Engineer: Which surface of futalosine hydrolase does this 64-residue minibinder cover?
The target sequence is MFLVVCATEFELQSLLDYSVCKADEWMSLVTGVGMVETAFNLTRFLEREKSKGENGIHAVLNLGVAGAYLADGEKQADLLQICFAEKEFFGDMGICYPDRMEPLAEDLLHRFQYVLDSDLLNRAESLLEENGLQVRRGNFVTVCGVSATAGRGAMLRQRYDALCENMEGAAVARICEEYMLPLLEMRAVSNYVEDRDLTRWKLKEACDQAGKAAAMLLKGLKNE
The starting binder is GRQSDNAGSPRAARGRAQYHFAKAVERKLQAKIDKVLDSELKKALEEALDNFINALWMLFMGLI

Structure prediction before any mutation:
Amino acid sequence: MFLVVCATEFELQSLLDYSVCKADEWMSLVTGVGMVETAFNLTRFLEREKSKGENGIHAVLNLGVAGAYLADGEKQADLLQICFAEKEFFGDMGICYPDRMEPLAEDLLHRFQYVLDSDLLNRAESLLEENGLQVRRGNFVTVCGVSATAGRGAMLRQRYDALCENMEGAAVARICEEYMLPLLEMRAVSNYVEDRDLTRWKLKEACDQAGKAAAMLLKGLKNE
Amino acid sequence: GRQSDNAGSPRAARGRAQYHFAKAVERKLQAKIDKVLDSELKKALEEALDNFINALWMLFMGLI
């Protein structure tokens, strides 16, 4: 069965509003926002499940919202669009200058990028498209500090050839790799990564779209 | 879905309460708006409600 991982209770409750599945069909965990809370709470949860001798978890769905990067001032995804991560990068774990980011030496990091499960992604994309959704896939960037300027957004987009920004995804990917769990990451676009203006964010609607899409996936992918 | 053992924590309970509060406010106000006969006023009230609920989500999720 799937383990659904969310940063916030709001993201999980949005899924529950659309879910008619019984409690035994999938599990959920709310980790908290950011890579530290996510890594700690996900690792602790998986260790506890392992100590119970249960091998019921076969895949992870990381579910939430994201900021979409602009590519040379042009949209790569629409607000509320469902986006899947092909790769995850630790985007600001490096040497930070005012106008650029440089990586740490490779021997200092375990890894700064993760390739997510392509078979899960292909099946999830097909399922949602068959249900009339237009979805995107691309590189996701995980940040400790949310980008508040167009300049930082452009820098990160260019550096990673990135579609979306979030605060948890690379941490989930790191932990799922350790436990040999296939990972699917799906996020709805709540905002563009630009000079911060919260009046332009569609947070509630993005959570709703992510929850709706996740309910479709959990129903349609249970037969793996 | 089955939630993890930390679902009973004070933080998780607060998040659920805040979510349900926001949903209840939205439903109650939308029900009153549904009774408005003037279509232009109804659209304006629905936009205002959406903006307010979005701001409330941002507040509860820690963005403001």

Analyst: The binder's opening loop runs along the target strand around S28. Its first helix crosses target F10, Q13 and D17, and its second lies against F10 and the stretch from L198 to C207. All structures and outcomes here are computed, with each effect coming from a comparison of predicted interfaces rather than a measurement.

Engineer: Binder R16, in the first helix, rests against target E9 and Q13, and L63, in the tail, against target W201. Can I order R16S with L63W without worrying about losing binding?

Analyst: Yes, predicted binding holds steady, and the starting design remains the template, our best so far. Serine only grazes the arginine's partners, while tryptophan adds target V146 and a backbone hydrogen bond with R196. A loss and a gain may cancel.

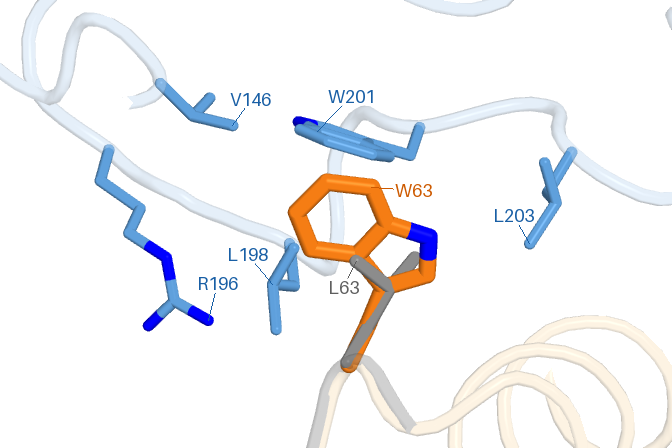
L63W near target V146, R196 and W201, with the old side chain gray, the new one orange and target residues blue. The close-ups each come from a single predicted structure, whose polar contacts are dashed; the discussion ignores those that don't recur across predictions.

Engineer: In the second helix, D50 sits near target E205, and W57 meets target F10, K204 and C207. Would D50S with W57Y be expected to raise or lower binding?

Analyst: Raise it, most likely, so this becomes the template. Serine replaces a pairing of like charges with a hydrogen bond to E205. Tyrosine keeps the tryptophan's partners and adds target L203, while binder K23 switches its salt bridge from target D17 to D208. Relieved repulsion and a better ring fit are both plausible causes.

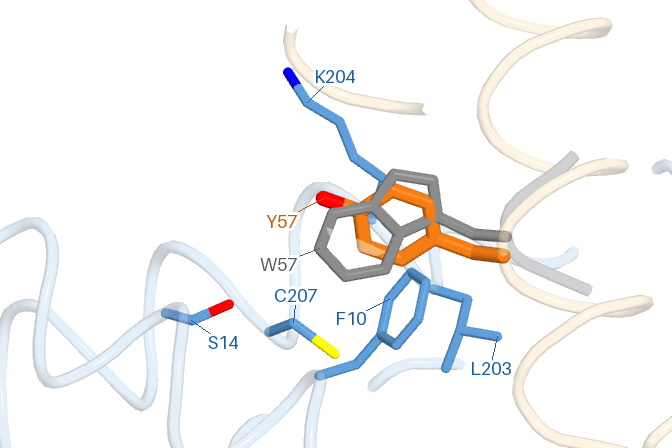
W57Y among target F10, L203, K204 and C207.

Engineer: G1 only brushes target D24 and W26, and A12 brushes target E9. Hypothetically, would G1W with A12H make binding worse or better?

Analyst: Neither, in the prediction, so the template stays. Tryptophan lies against target L16 and W26 and hydrogen-bonds to S28. Histidine hydrogen-bonds to target E9 and reaches V30. The contacts don't explain why these additions bring no gain.

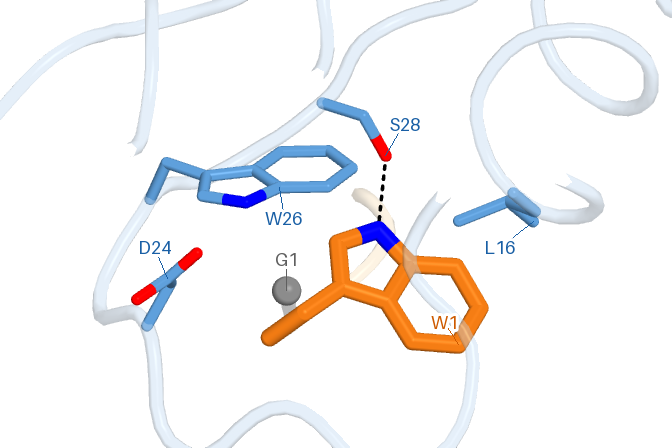
G1W beside target L16, W26 and S28.

Engineer: R16 now leans on target Q13, and the terminal I64 hardly reaches target L198. Is R16Y with I64K an upgrade?

Analyst: No, a predicted downgrade. Tyrosine meets target E9 and Q13, lysine skims R196 and L198, and binder K23 returns from target D208 to D17. Placing lysine near the positive R196 may be unfavorable, but either substitution could be responsible.

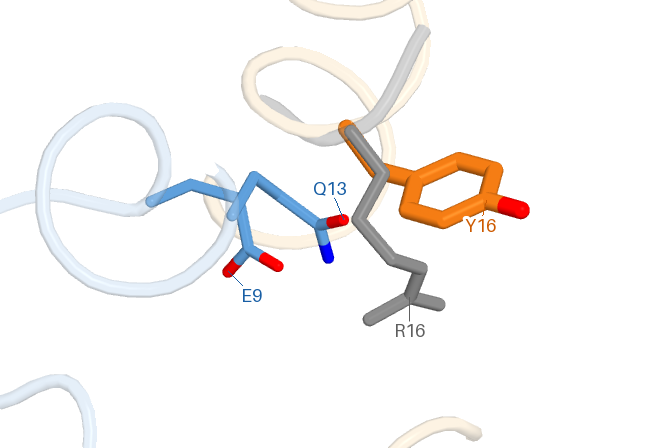
R16Y next to target E9 and Q13.

Engineer: Y57 nestles among target F10, L203, K204 and C207, and L63 touches target W201. What happens when the binder carries Y57R and L63M?

Analyst: Predicted binding deteriorates. Methionine keeps W201, but arginine loses L203 and C207, and binder M61 slips off target T8 and C207. I suspect a flexible, charged chain fills this largely nonpolar site less well than a ring, though the trial doesn't isolate it.

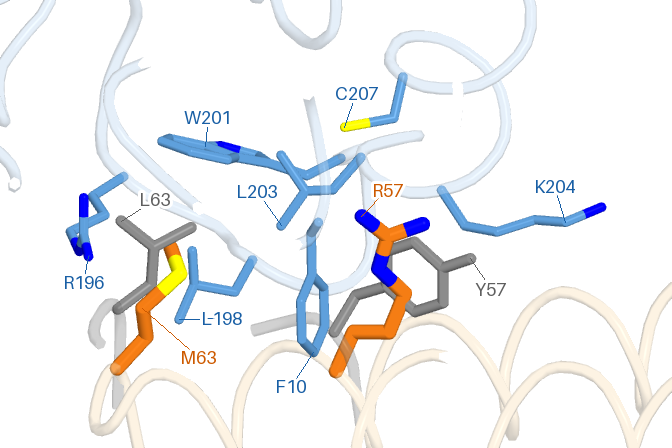
Y57R and L63M, with target F10, W201, L203, K204 and C207.

Engineer: Can I order R16P with F60M without losing binding? R16 contacts target Q13, and F60 contacts target F10.

Analyst: No, predicted binding drops sharply. Proline touches target E9 instead, and methionine still reaches F10. Proline lacks the backbone hydrogen a helix needs and may distort the first helix, while methionine gives up contact between aromatic rings. Either could be costly.

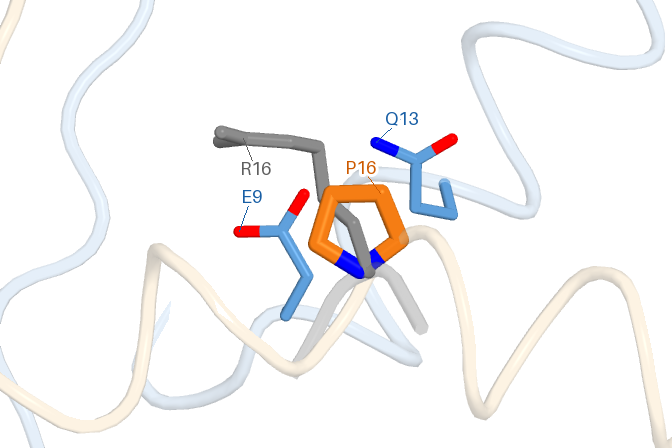
R16P beside target E9 and Q13.

Engineer: Binder K23 forms a salt bridge with target D208, and E26 forms one with target K204. Relative to the template, would K23R with E26G raise or lower binding?

Analyst: Neither; predicted binding is about unchanged, and we keep the template. Arginine bridges to both target D17 and D208, though it approaches the positive K204. Glycine makes no lasting contact. The E26 bridge may be dispensable, or arginine may compensate.

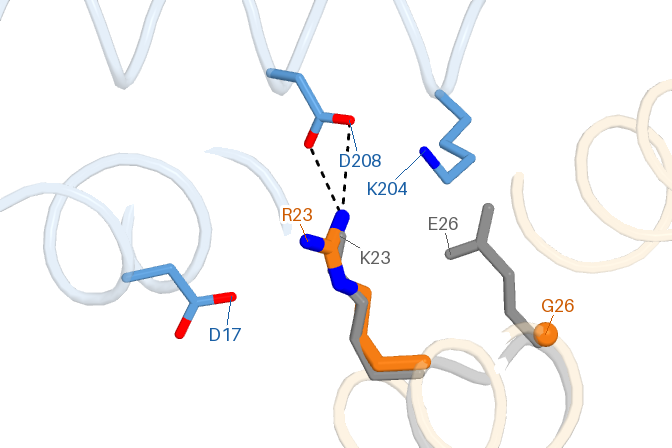
K23R and E26G, with target D17, K204 and D208.

Engineer: G1 still grazes target D24 and W26, while M58, in the second helix, touches target L198 and W201. Would G1Y with M58F make this binder worse or better?

Analyst: Better, by prediction, and both enter the template. Tyrosine settles against target L16 and W26. Phenylalanine retains the methionine's partners and adds target L203, plausibly filling that hydrophobic patch more completely. The earlier ring at position 1 came with no gain, which hints that F58 matters more.

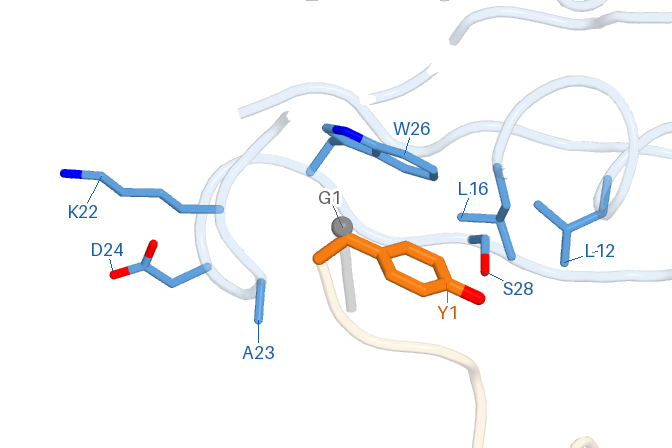
G1Y near target L16, D24 and W26.

Engineer: E26 pairs with target K204 but lies near the negative D208. F58 covers target L198, W201 and L203. Is E26M with F58W an upgrade?

Analyst: No, the prediction makes it a downgrade. Methionine touches K204 without a salt bridge, and tryptophan keeps the patch while extending to target R196. Since E26G was tolerated alongside K23R, the larger ring may fit poorly, but that is an inference.

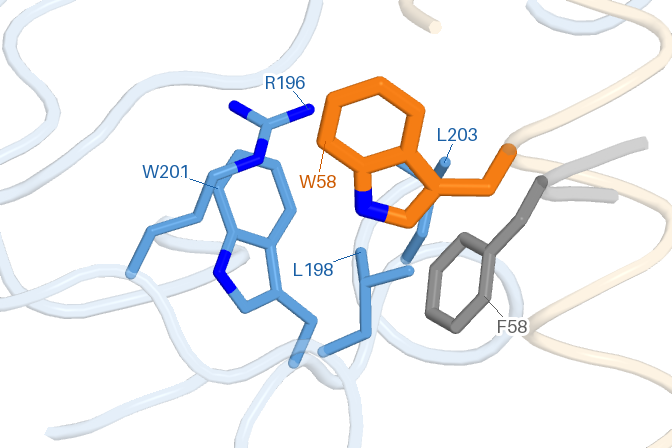
F58W against target R196, L198, W201 and L203.

Engineer: What happens to binding with E26R and F60V, replacing the partners of target K204 and F10 respectively?

Analyst: It deteriorates greatly in the prediction. Arginine puts positive charge beside K204, and the salt bridges from binder R16 to target E9 and binder K23 to target D208 disappear. Valine still touches F10, but it is smaller and less suited to helices. Repulsion and poorer coverage could both contribute.

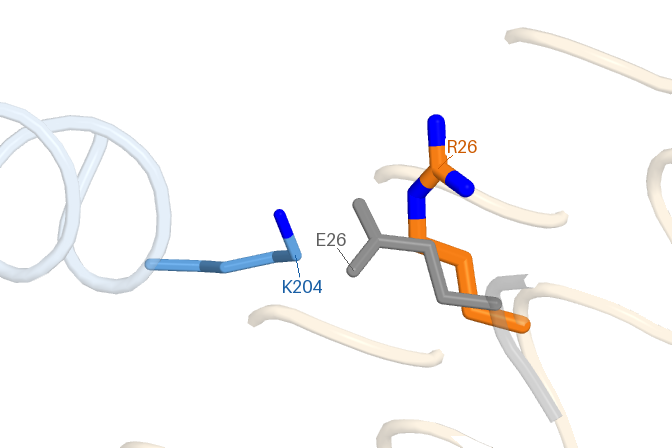
E26R beside target K204.

Engineer: Y1 rests against target L16 and W26, and Y57 against target F10, L203, K204 and C207. Can I safely order Y1G with Y57F?

Analyst: Yes, predicted binding holds about level, so the template keeps its tyrosines. Glycine gives up the close fit at the tip, while phenylalanine preserves every partner of Y57. This suggests that Y1 contributes little and that position 57 needs its ring more than its hydroxyl.

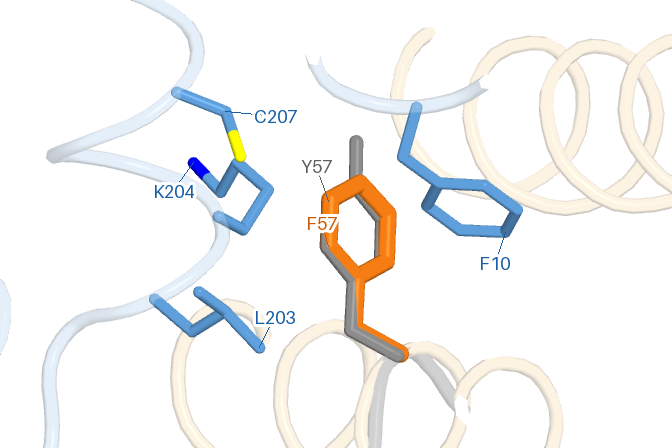
Y57F among target F10, L203, K204 and C207.

Engineer: Binder N54 touches target K202 and hydrogen-bonds to E205 and the backbone of L203 and K204. E26 bridges to target K204. Would E26L with N54L raise or lower binding?

Analyst: Lower it steeply, by prediction. The binder cannot be placed with confidence, so there are no new contacts to trust. Leucine cannot supply the hydrogen bonds of asparagine's amide. That seems the likelier cause, given the earlier tolerance of E26G, although N54L never appears alone.

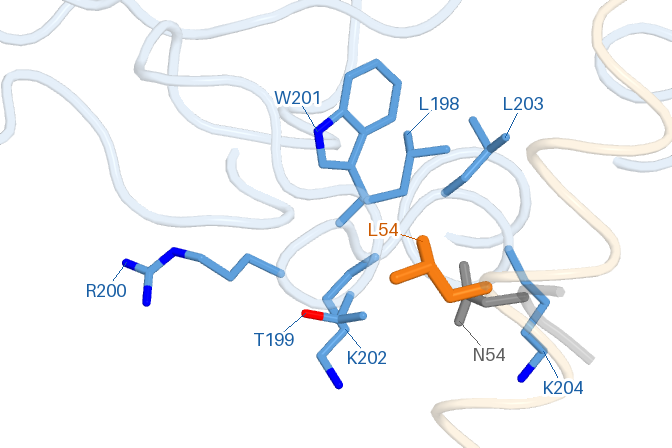
N54L, laid onto the earlier design's pose, beside target K202, L203 and K204.

Engineer: K23 pairs with target D208, while L63 touches target W201 and makes a backbone hydrogen bond with R196. Would K23Q with L63F be worse or better?

Analyst: Worse, as modelled. Glutamine loses the salt bridge and only brushes target D17. Phenylalanine meets target W201 and L203, without the bond to R196. Removing positive charge near the target's aspartates is a reasonable suspect, though the tail change could also matter.

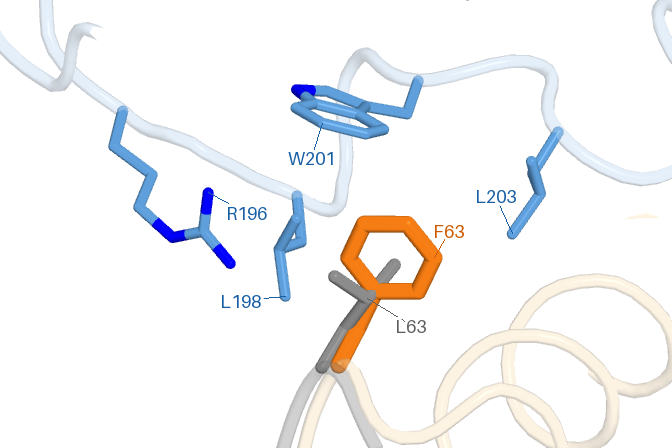
L63F near target R196, W201 and L203.

Engineer: D5, in the opening loop, forms a salt bridge with target K52, and F58 spans target L198, W201 and L203. Is D5Q with F58L an upgrade?

Analyst: No, a large predicted downgrade. Glutamine merely skims target S28, and binder R2 loses its backbone bond to that residue. Leucine no longer reaches W201. The K52 bridge also vanished in the level trial of Y1G with Y57F, so I lean toward the lost W201 contact or the loosened strand pairing.

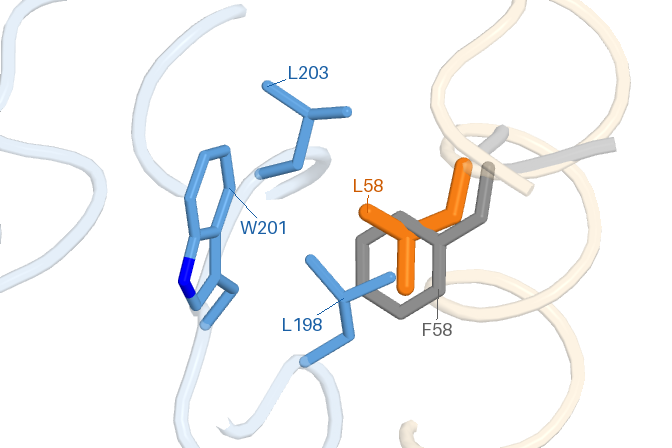
F58L with target L198, W201 and L203.

Engineer: G15, in the first helix, lightly touches target E9 and F10. L41, in the second, has no persistent target contact. What happens with G15A and L41E?

Analyst: Predicted binding improves, and this becomes the template. Alanine sits against E9, glutamate stays clear of the target, and binder D5 loses its bridge to target K52. Alanine may steady the helix better than glycine, but the contacts cannot say what L41E contributes.

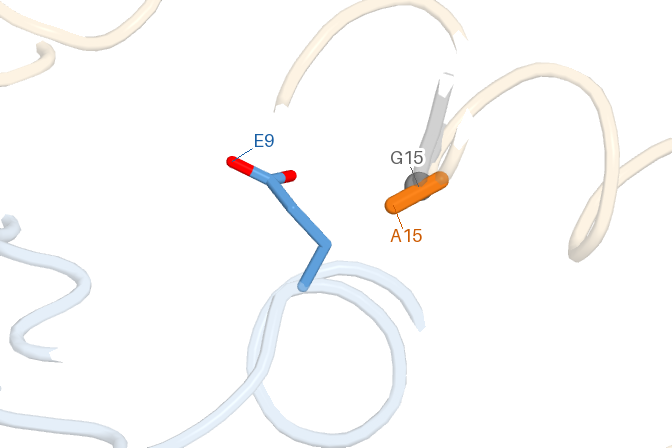
G15A beside target E9.

Engineer: Which design is best overall?

Analyst: That last template, carrying G1Y, G15A, L41E, D50S, W57Y and M58F. Its modelled interface is confident, and its predicted binding is far better than the starting design's.
Its sequence is YRQSDNAGSPRAARARAQYHFAKAVERKLQAKIDKVLDSEEKKALEEALSNFINALYFLFMGLI

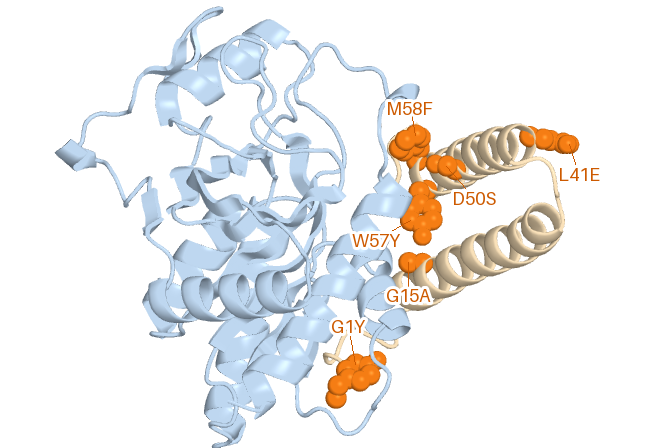
The final complex, with the target pale blue, the binder pale orange and side chains that differ from the start as orange spheres.

Engineer: So what does this target want from a binder?

Analyst: With the caution that the substitutions came in pairs, the predictions favor an aromatic core on the second helix: tyrosine or phenylalanine at 57, F58 against target L198, W201 and L203, and F60 against target F10. Around it they favor N54 bonding to the target backbone, a neutral serine at 50 beside target E205, positive charge at 23 near target D208, and alanine at 15. Binder R2 and S4 pair with the target's backbone throughout most of the series, and Y19 rests on target F10, though none of these is varied.

The predictions argue against proline in the first helix, arginine at 26 or 57, leucine at 54, leucine or tryptophan at 58, and smaller or nonaromatic residues at 60. Extra bulk at the binder's ends shows no clear predicted benefit.